Nanobody binding to a Flavobacterium DUF3592 domain-containing protein

A surface made mostly of β-strands presents a binder with greasy side chains, charged side chains and backbone groups close together. The chemical problem is to cover the greasy parts without leaving polar groups buried and unpaired. Here the surface belonged to a DUF3592 domain-containing protein from Flavobacterium, possibly a single domain of it, and the binder was a 121-residue nanobody. All structures and binding effects below came from computation rather than measurement.

Target sequence: MTGVLYLMGLKSWNNRLKEIAFIKQDFGITKGIVTKKKTYKGHSVSLQYFVEGIFYEGKDGFDKKYQNDFEEGDSITIKYSRIKPELIINQFNTNY

Starting nanobody: QVQLVESGGRLVQTGGSLRLSCAASGDTSSILAMGWFRQAPGKEREFVAAIIRILGATYYADSVAGRFTISRDNAKNTVALQMNSLKPEDTAIYYCAAYPRRKKPSSEVYWGQGTQVTVSS

Predicted structure:
């Protein structure tokens, strides 16, 4: 997605809110394997998972208070969009 | 760049067991997951099972859950499918699949040539 930048932070936040609404519209639940956890200059998690035989890699944030509750290599619960399964929210992302 | 060779398919009786194997060769360091699909005559190819390289997390189709077990041999780039309590509806050509790292969701999946499993009544 490209747009006219007047506030990169605000544009990024609005895009994520649209993704979350999209997931909530029609979602499934599966497990994802944490492939990367970032706690420096942000809180993000990269995941690998399957939906109906299709392999996906996805990325999400997580609430700072859970940063010690999981590690790379762990299996965690995710909601995925049935419309666009690359869009996910993991169990430790409670800020939406 | 990746070749997949399946083995182990044969004729078995209802209720029997069978173990399939798939060996990957070539540029295997880029493979993130491996799995099995099957295709019965007159039907579309369907997902059976998959295993992710990291930690070995496994996924199964509902129709085989509890009966089939996918596993990975850490010494080689080999995955196996242990099939127990076989039914006639499990009759199909079983294909090994490998999932490379990719930039797009529509990137290629590597496929083997398939191995025939026939479950007789």
């Amino acid at each position: 997605m490209t747009g006219v930048l007047y506030l990169m932070g605000l544009k990024s936040w609005n895009n994520r809110l649209k993704e979350i609404a999209f997931i909530k519209q029609d979602f499934g639940i599966t497990k994802g394997i944490v492939t990367k956890k970032k706690t420096y200059k942000g809180h993000s998690v990269s995941l690998q998972y399957f939906v109906e035989g299709i392999f996906y890699e996805g990325k999400d944030g997580f609430d700072k208070k859970y940063q010690n509750d999981f590690e790379e290599g762990d299996s965690i619960t995710i909601k995925y969009s049935r419309i666009k399964p690359e869009l996910i929210i993991n169990q430790f992302n409670t800020n939406y | 760049q990746v070749q997949l060779v399946e083995s182990g398919g044969r004729l078995v009786q209802t209720g029997g067991s069978l173990r399939l194997s798939c060996a990957a060769s070539g540029d295997t360091s880029s493979i993130l997951a491996m799995g099995w699909f099957r295709q019965a005559p007159g039907k579309e190819r369907e997902f059976v099972a998959a295993i992710i390289r990291i930690l070995g997390a496994t996924y199964y189709a509902d129709s085989v859950a509890g009966r089939f077990t996918i596993s990975r041999d850490n010494a080689k780039n080999t995955v196996a499918l242990q099939m127990n309590s076989l039914k006639p509806e499990d009759t199909a050509i079983y294909y090994c699949a490998a999932y490379p790292r990719r930039k797009k969701p529509s990137s290629e999946v590597y496929w083997g040539q398939g191995t025939q499993v026939t479950v007789s009544s």

Residues are numbered sequentially along each chain, not by an antibody scheme. All mutations were in the nanobody, and each mutant was compared with the parent sequence, meaning the best design up to that point.

Following Tyr59→Asp, the nanobody was predicted to bind more weakly. Tyr59, in CDR2, had hydrogen-bonded to the backbone of target Lys31 and lain against Lys31, Tyr49 and Phe50. The mutant gave no reliable bound structure, but a short, charged aspartate probably could neither reach that backbone nor cover the aromatic rings.

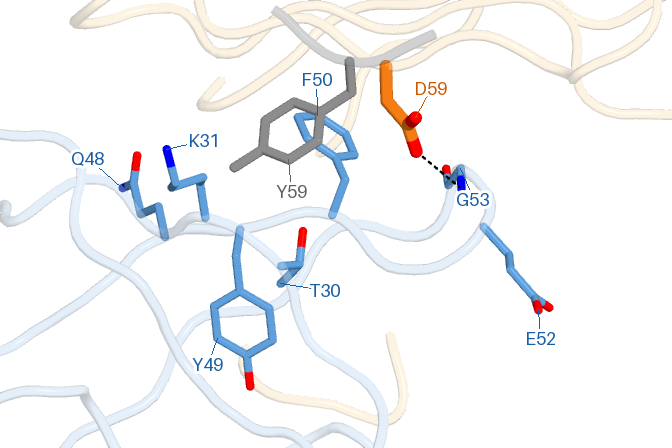
Tyr59→Asp near target Lys31, Tyr49 and Phe50, with the old side chain gray, the new one orange and target residues blue. The close-ups each come from a single predicted structure, whose polar contacts are dashed; the text goes by what most predictions agree on, which may be fewer bonds.

The Leu32→Gln mutant was expected to bind about as well as the parent sequence. In CDR1, glutamine kept leucine's contact with target Phe55 and added a hydrogen bond to Gln48. Meanwhile, nanobody Arg101 lost its salt bridge to target Glu57, and Arg102 its hydrogen bond to the Phe55 backbone. Gain and losses may have cancelled, and Leu32 stayed.

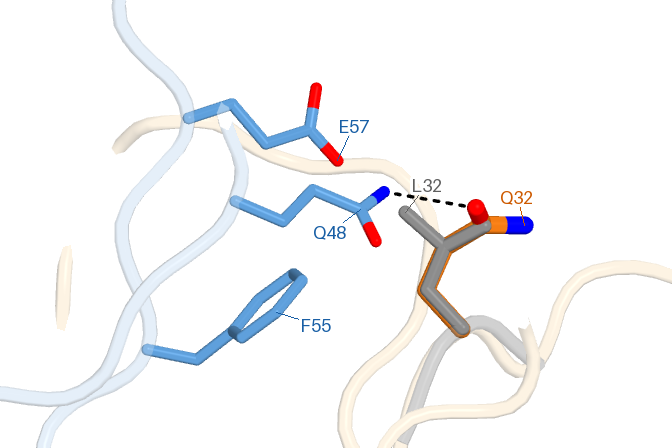
Leu32→Gln with target Gln48, Phe55 and Glu57.

Leu32→Phe + Ile54→Val + Leu55→Ile appeared unfavorable to modelled binding. Leu32 had rested on target Phe55, while in CDR2 Ile54 had met target Ile33 and Thr35, and Leu55 had met Gly73. All the replacements were hydrophobic, which suggested a problem of shape, but without a trustworthy complex none could be singled out.

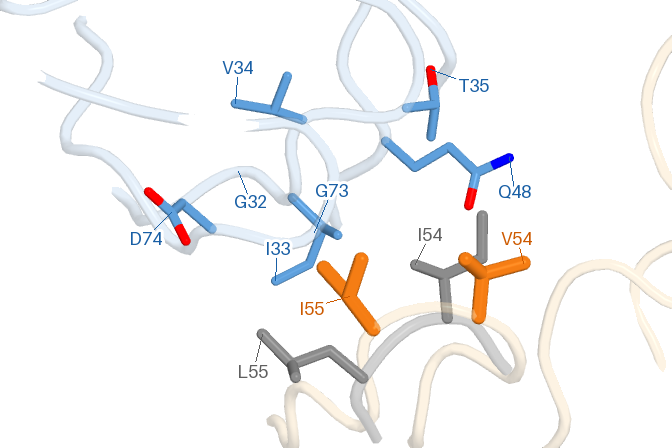
Leu55→Ile and Ile54→Val near target Ile33, Thr35 and Gly73, with the mutant laid onto the earlier design's pose.

For the Ala57→Tyr mutant, the computed affinity declined. The small CDR2 alanine had sat against target Ile33. No dependable binding position emerged with tyrosine, whose large, rigid ring may have been hard to fit there.

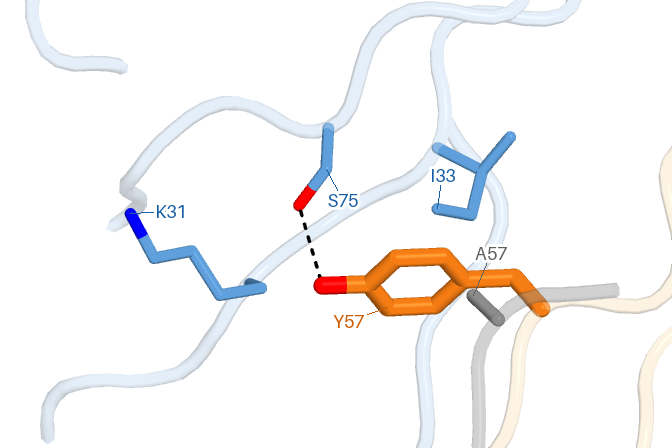
Ala57→Tyr with target Lys31, Ile33 and Ser75.

With Arg102→Pro, predicted binding improved greatly. This CDR3 arginine had hydrogen-bonded to the backbone of target Phe55. Proline gave up that bond and instead nestled against Phe55, Tyr56 and Glu57, while nanobody Arg101 gained packing against Glu57. The compact ring probably both fitted this strand and steadied the loop by restricting its backbone. This mutant became the parent sequence.

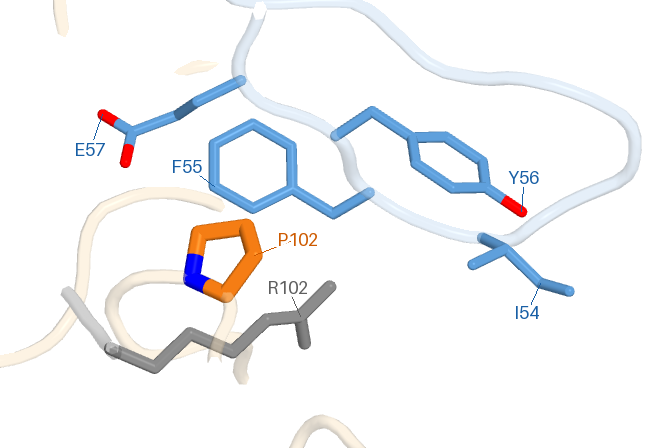
Arg102→Pro with target Phe55, Tyr56 and Glu57.

In the Leu55→Gly mutant, the modelled bond with the target was stronger than in the parent sequence. Leucine had leaned on target Gly73, whereas glycine only grazed Ile33 and Gly73. The contacts did not explain the gain, though they suggested that leucine's packing was dispensable. Gly55 was carried forward alongside Pro102.

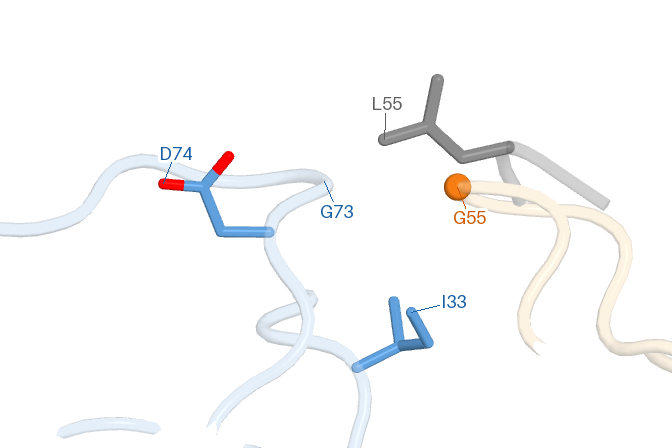
Leu55→Gly with target Ile33, Gly73 and Asp74.

After Pro102→Met, the nanobody was expected to bind far more weakly. Proline's fit against target Phe55, Tyr56 and Glu57 dwindled to a slight touch on Glu57, and nanobody Arg101 no longer packed against that glutamate. Methionine is hydrophobic but flexible, so it presumably could not hold the loop as the ring had.

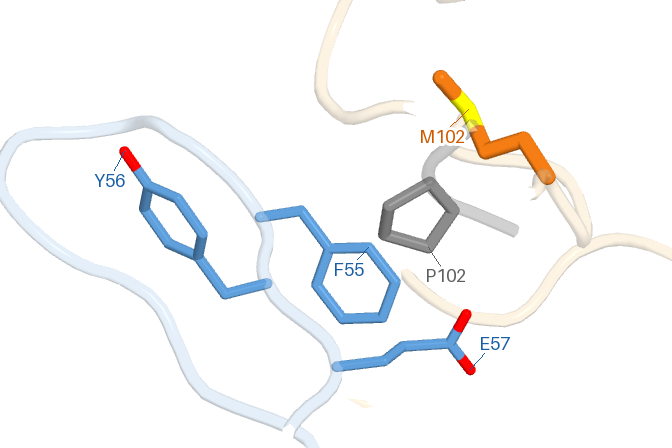
Pro102→Met with target Phe55, Tyr56 and Glu57.

The Tyr59→Thr mutant was predicted to bind less avidly than the parent sequence. Threonine still reached target Phe50, but lost the contacts with Lys31 and Tyr49, including the hydrogen bond. Neighboring nanobody Thr58 also lost its backbone hydrogen bond to Lys31. A hydroxyl on so short a side chain was apparently no substitute for tyrosine's.

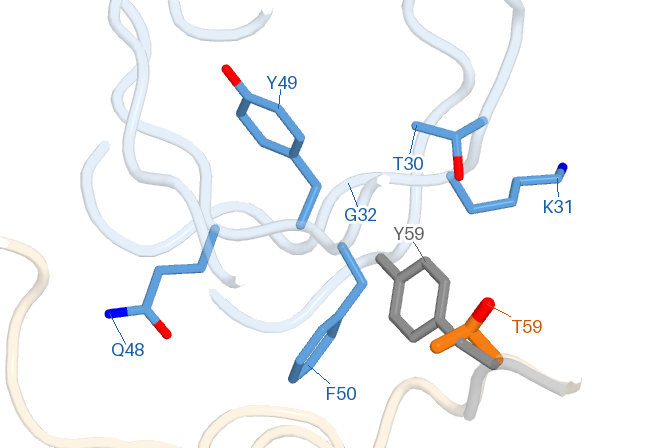
Tyr59→Thr with target Lys31, Tyr49 and Phe50.

Pro102→Phe seemed highly unfavorable to computed binding. Where proline had lain along target Phe55, Tyr56 and Glu57, phenylalanine made no lasting contact, and nanobody Arg101 lost both its packing and its salt bridge with Glu57. Offering an aromatic ring to an aromatic stretch of the target was evidently not enough.

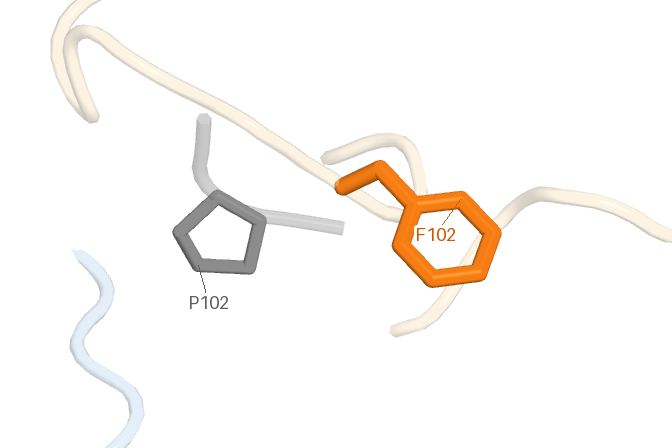
Pro102→Phe, with the old binder laid onto the new pose and no target residue close enough to be drawn.

For Tyr59→Leu + Tyr99→Asn + Pro100→Asp, predicted affinity fell steeply. Besides Tyr59, this removed CDR3 Tyr99, which had covered target Phe50 and Phe55 and hydrogen-bonded to the Gly53 backbone. Pro100 had only brushed Phe55. The mutant could not be placed on the target with confidence. Losing both tyrosines from around Phe50 was a plausible cause, although the mutations could not be separated.

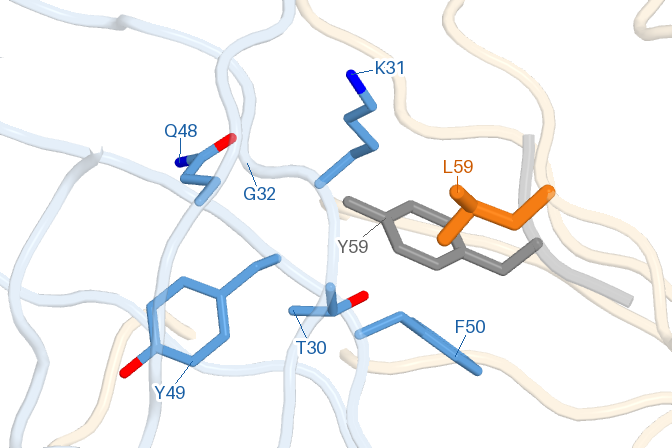
Tyr59→Leu with target Lys31, Tyr49 and Phe50.

With Lys104→Pro, modelled binding remained about the same. Neither residue made steady contact with the target from this CDR3 position, so there was apparently little to gain or lose. The parent sequence kept Lys104.

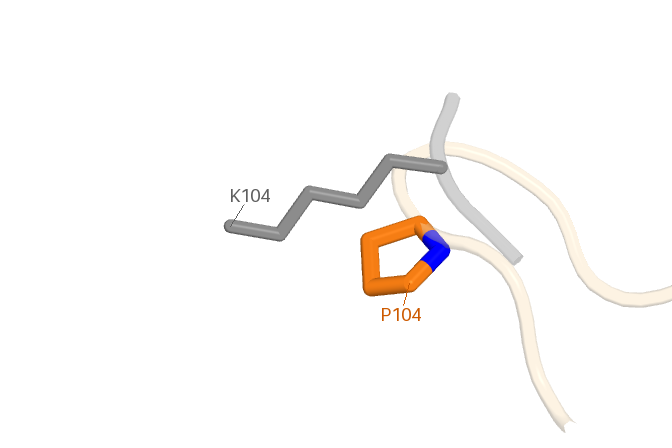
Lys104→Pro, with no target residue close enough to be drawn.

In the Gly55→Tyr mutant, the bond with the target was predicted to be about as strong as before. Tyrosine settled against target Ile33, Glu72 and Gly73, where glycine had hardly made contact. The added surface brought no clear benefit, and Gly55 was retained. Since a large residue was tolerated, the earlier advantage of glycine over leucine was unlikely to be simply a matter of size.

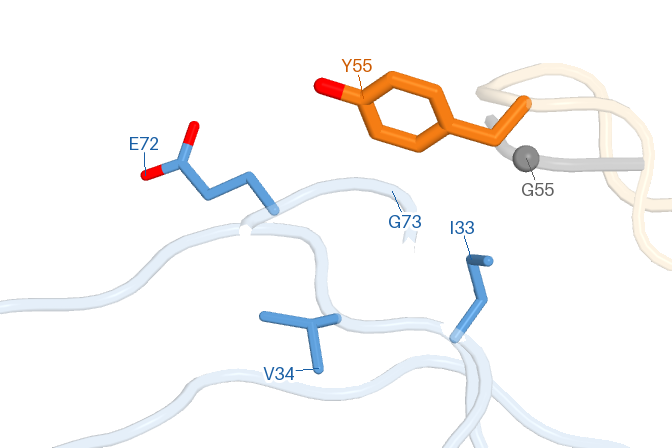
Gly55→Tyr with target Ile33, Glu72 and Gly73.

Following Pro102→Asn, computed binding was much weaker. Asparagine lost proline's hold on target Phe55 and Tyr56 and only skimmed Glu57, and the packing of nanobody Arg101 on Glu57 went too. A small polar side chain thus seemed no more able to replace the ring than the larger hydrophobic ones.

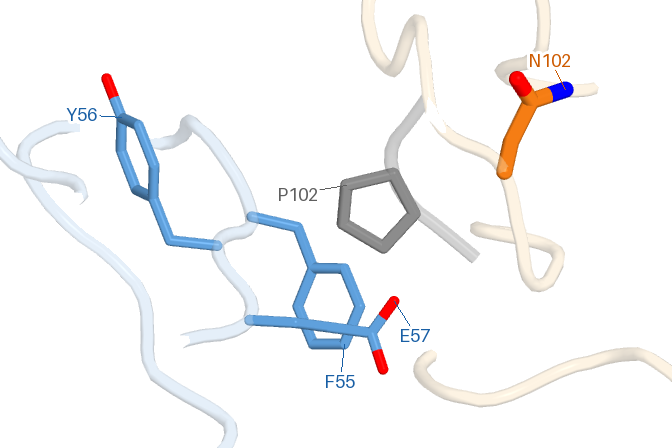
Pro102→Asn with target Phe55, Tyr56 and Glu57.

The Leu32→Ala + Gly55→Asp + Tyr59→Leu mutant was expected to bind far less avidly than the parent sequence. It shortened the side chain resting on target Phe55, put a charge near Ile33 and Gly73, and removed the tyrosine that bonded to the Lys31 backbone. No convincing complex was obtained. The result matched the other losses of Tyr59, but any of the mutations could have contributed.

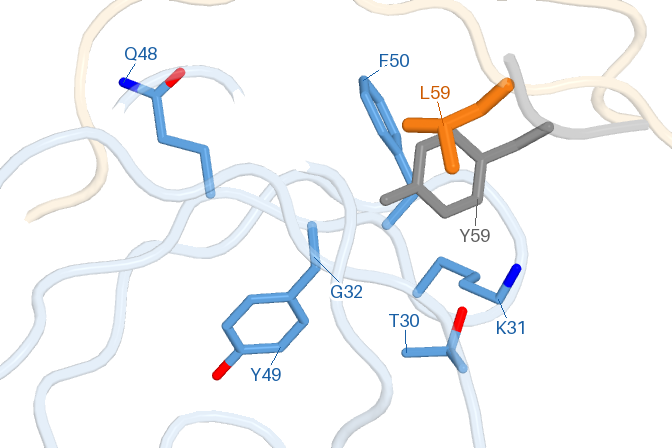
Tyr59→Leu with target Lys31, Tyr49 and Phe50.

Ile52→Val appeared unfavorable to predicted binding. This CDR2 isoleucine had reached target Ile33, Gln48, Tyr49, Phe50 and Phe55. Valine, just one carbon smaller, kept only Phe50. Nanobody Tyr59 picked up contact with Ile33, but that apparently did not make up for a less well filled hydrophobic center.

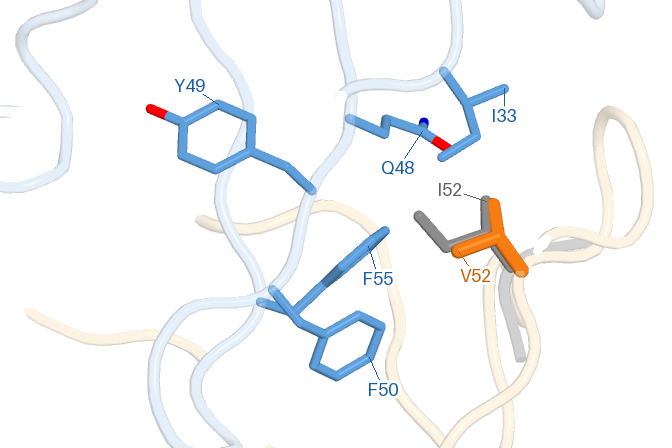
Ile52→Val with target Ile33, Gln48, Tyr49, Phe50 and Phe55.

For the Pro102→Val mutant, modelled affinity dropped sharply. Valine kept no steady contact with target Phe55, Tyr56 or Glu57, and nanobody Arg101 again lost its packing on Glu57. Valine is close to proline in size and is also nonpolar, so the result pointed to the ring's shape and backbone constraint as the useful features.

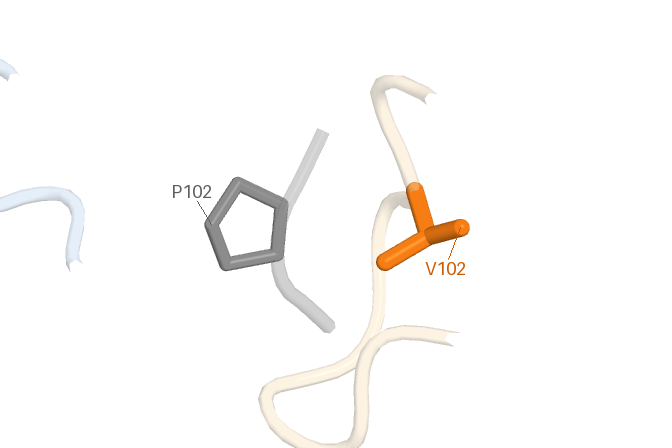
Pro102→Val, with the old binder laid onto the new pose and no target residue close enough to be drawn.

With Ala57→Leu + Pro100→Thr + Lys104→Pro, predicted binding improved. Leu57 extended alanine's contact with target Ile33 to Lys31, Gly32 and Ser75, perhaps adapting where tyrosine's rigid ring could not. Thr100 lost proline's faint touch on Phe55, while the previously unengaged position 104 now met target Glu86. Nanobody Lys103 lay against Tyr56 and formed backbone-to-backbone hydrogen bonds with Phe55 and Glu57, as a neighboring β-strand would.

In exchange, nanobody Thr58 lost its hydrogen bond to target Lys31, Tyr59 its packing on Lys31, and Arg101 its packing on Glu57. Lys104→Pro alone had made little difference, and the other mutations were not tried singly, so the credit belonged to the set. All three were kept.

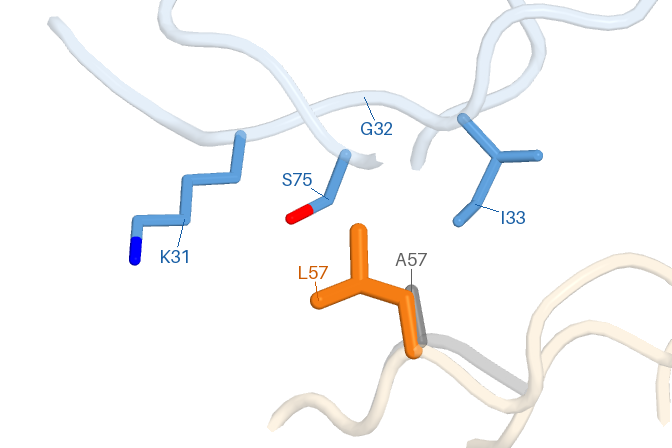
Ala57→Leu with target Lys31, Gly32, Ile33 and Ser75.

This mutant was the best design overall, carrying Leu55→Gly + Ala57→Leu + Pro100→Thr + Arg102→Pro + Lys104→Pro. It was predicted to bind far better than the starting nanobody, with a confidently modelled interface.

Final nanobody: QVQLVESGGRLVQTGGSLRLSCAASGDTSSILAMGWFRQAPGKEREFVAAIIRIGGLTYYADSVAGRFTISRDNAKNTVALQMNSLKPEDTAIYYCAAYTRPKPPSSEVYWGQGTQVTVSS

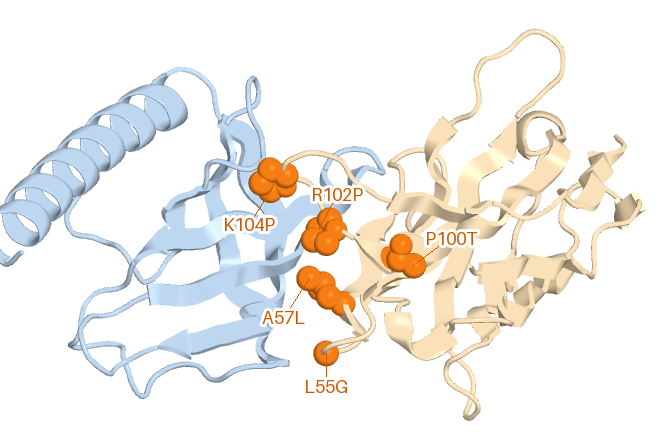
The final complex, with the target pale blue, the nanobody pale orange and side chains that differ from the start shown as orange spheres.

Overall, the predictions favored close nonpolar cover of target Phe50 and Phe55, supplied by nanobody Leu32, Ala33, Ala50, Ile52 and Tyr99, with framework Phe37 and Phe47 against the turn at target Gly53. Position 52 was better filled by isoleucine than by valine. Position 59 favored tyrosine, which could lie on target Tyr49 and Phe50 while bonding to the Lys31 backbone. Along the target strand from Phe55 to Glu57, proline at nanobody position 102 far outdid every other residue tried, and the best design added backbone pairing through Lys103.

Near target Ile33, leucine at nanobody position 57 was part of the best combination, and glycine and tyrosine served about equally at position 55. The predictions argued against tyrosine at 57, leucine at 55, shortening Ile52 or Tyr59, and replacing Pro102.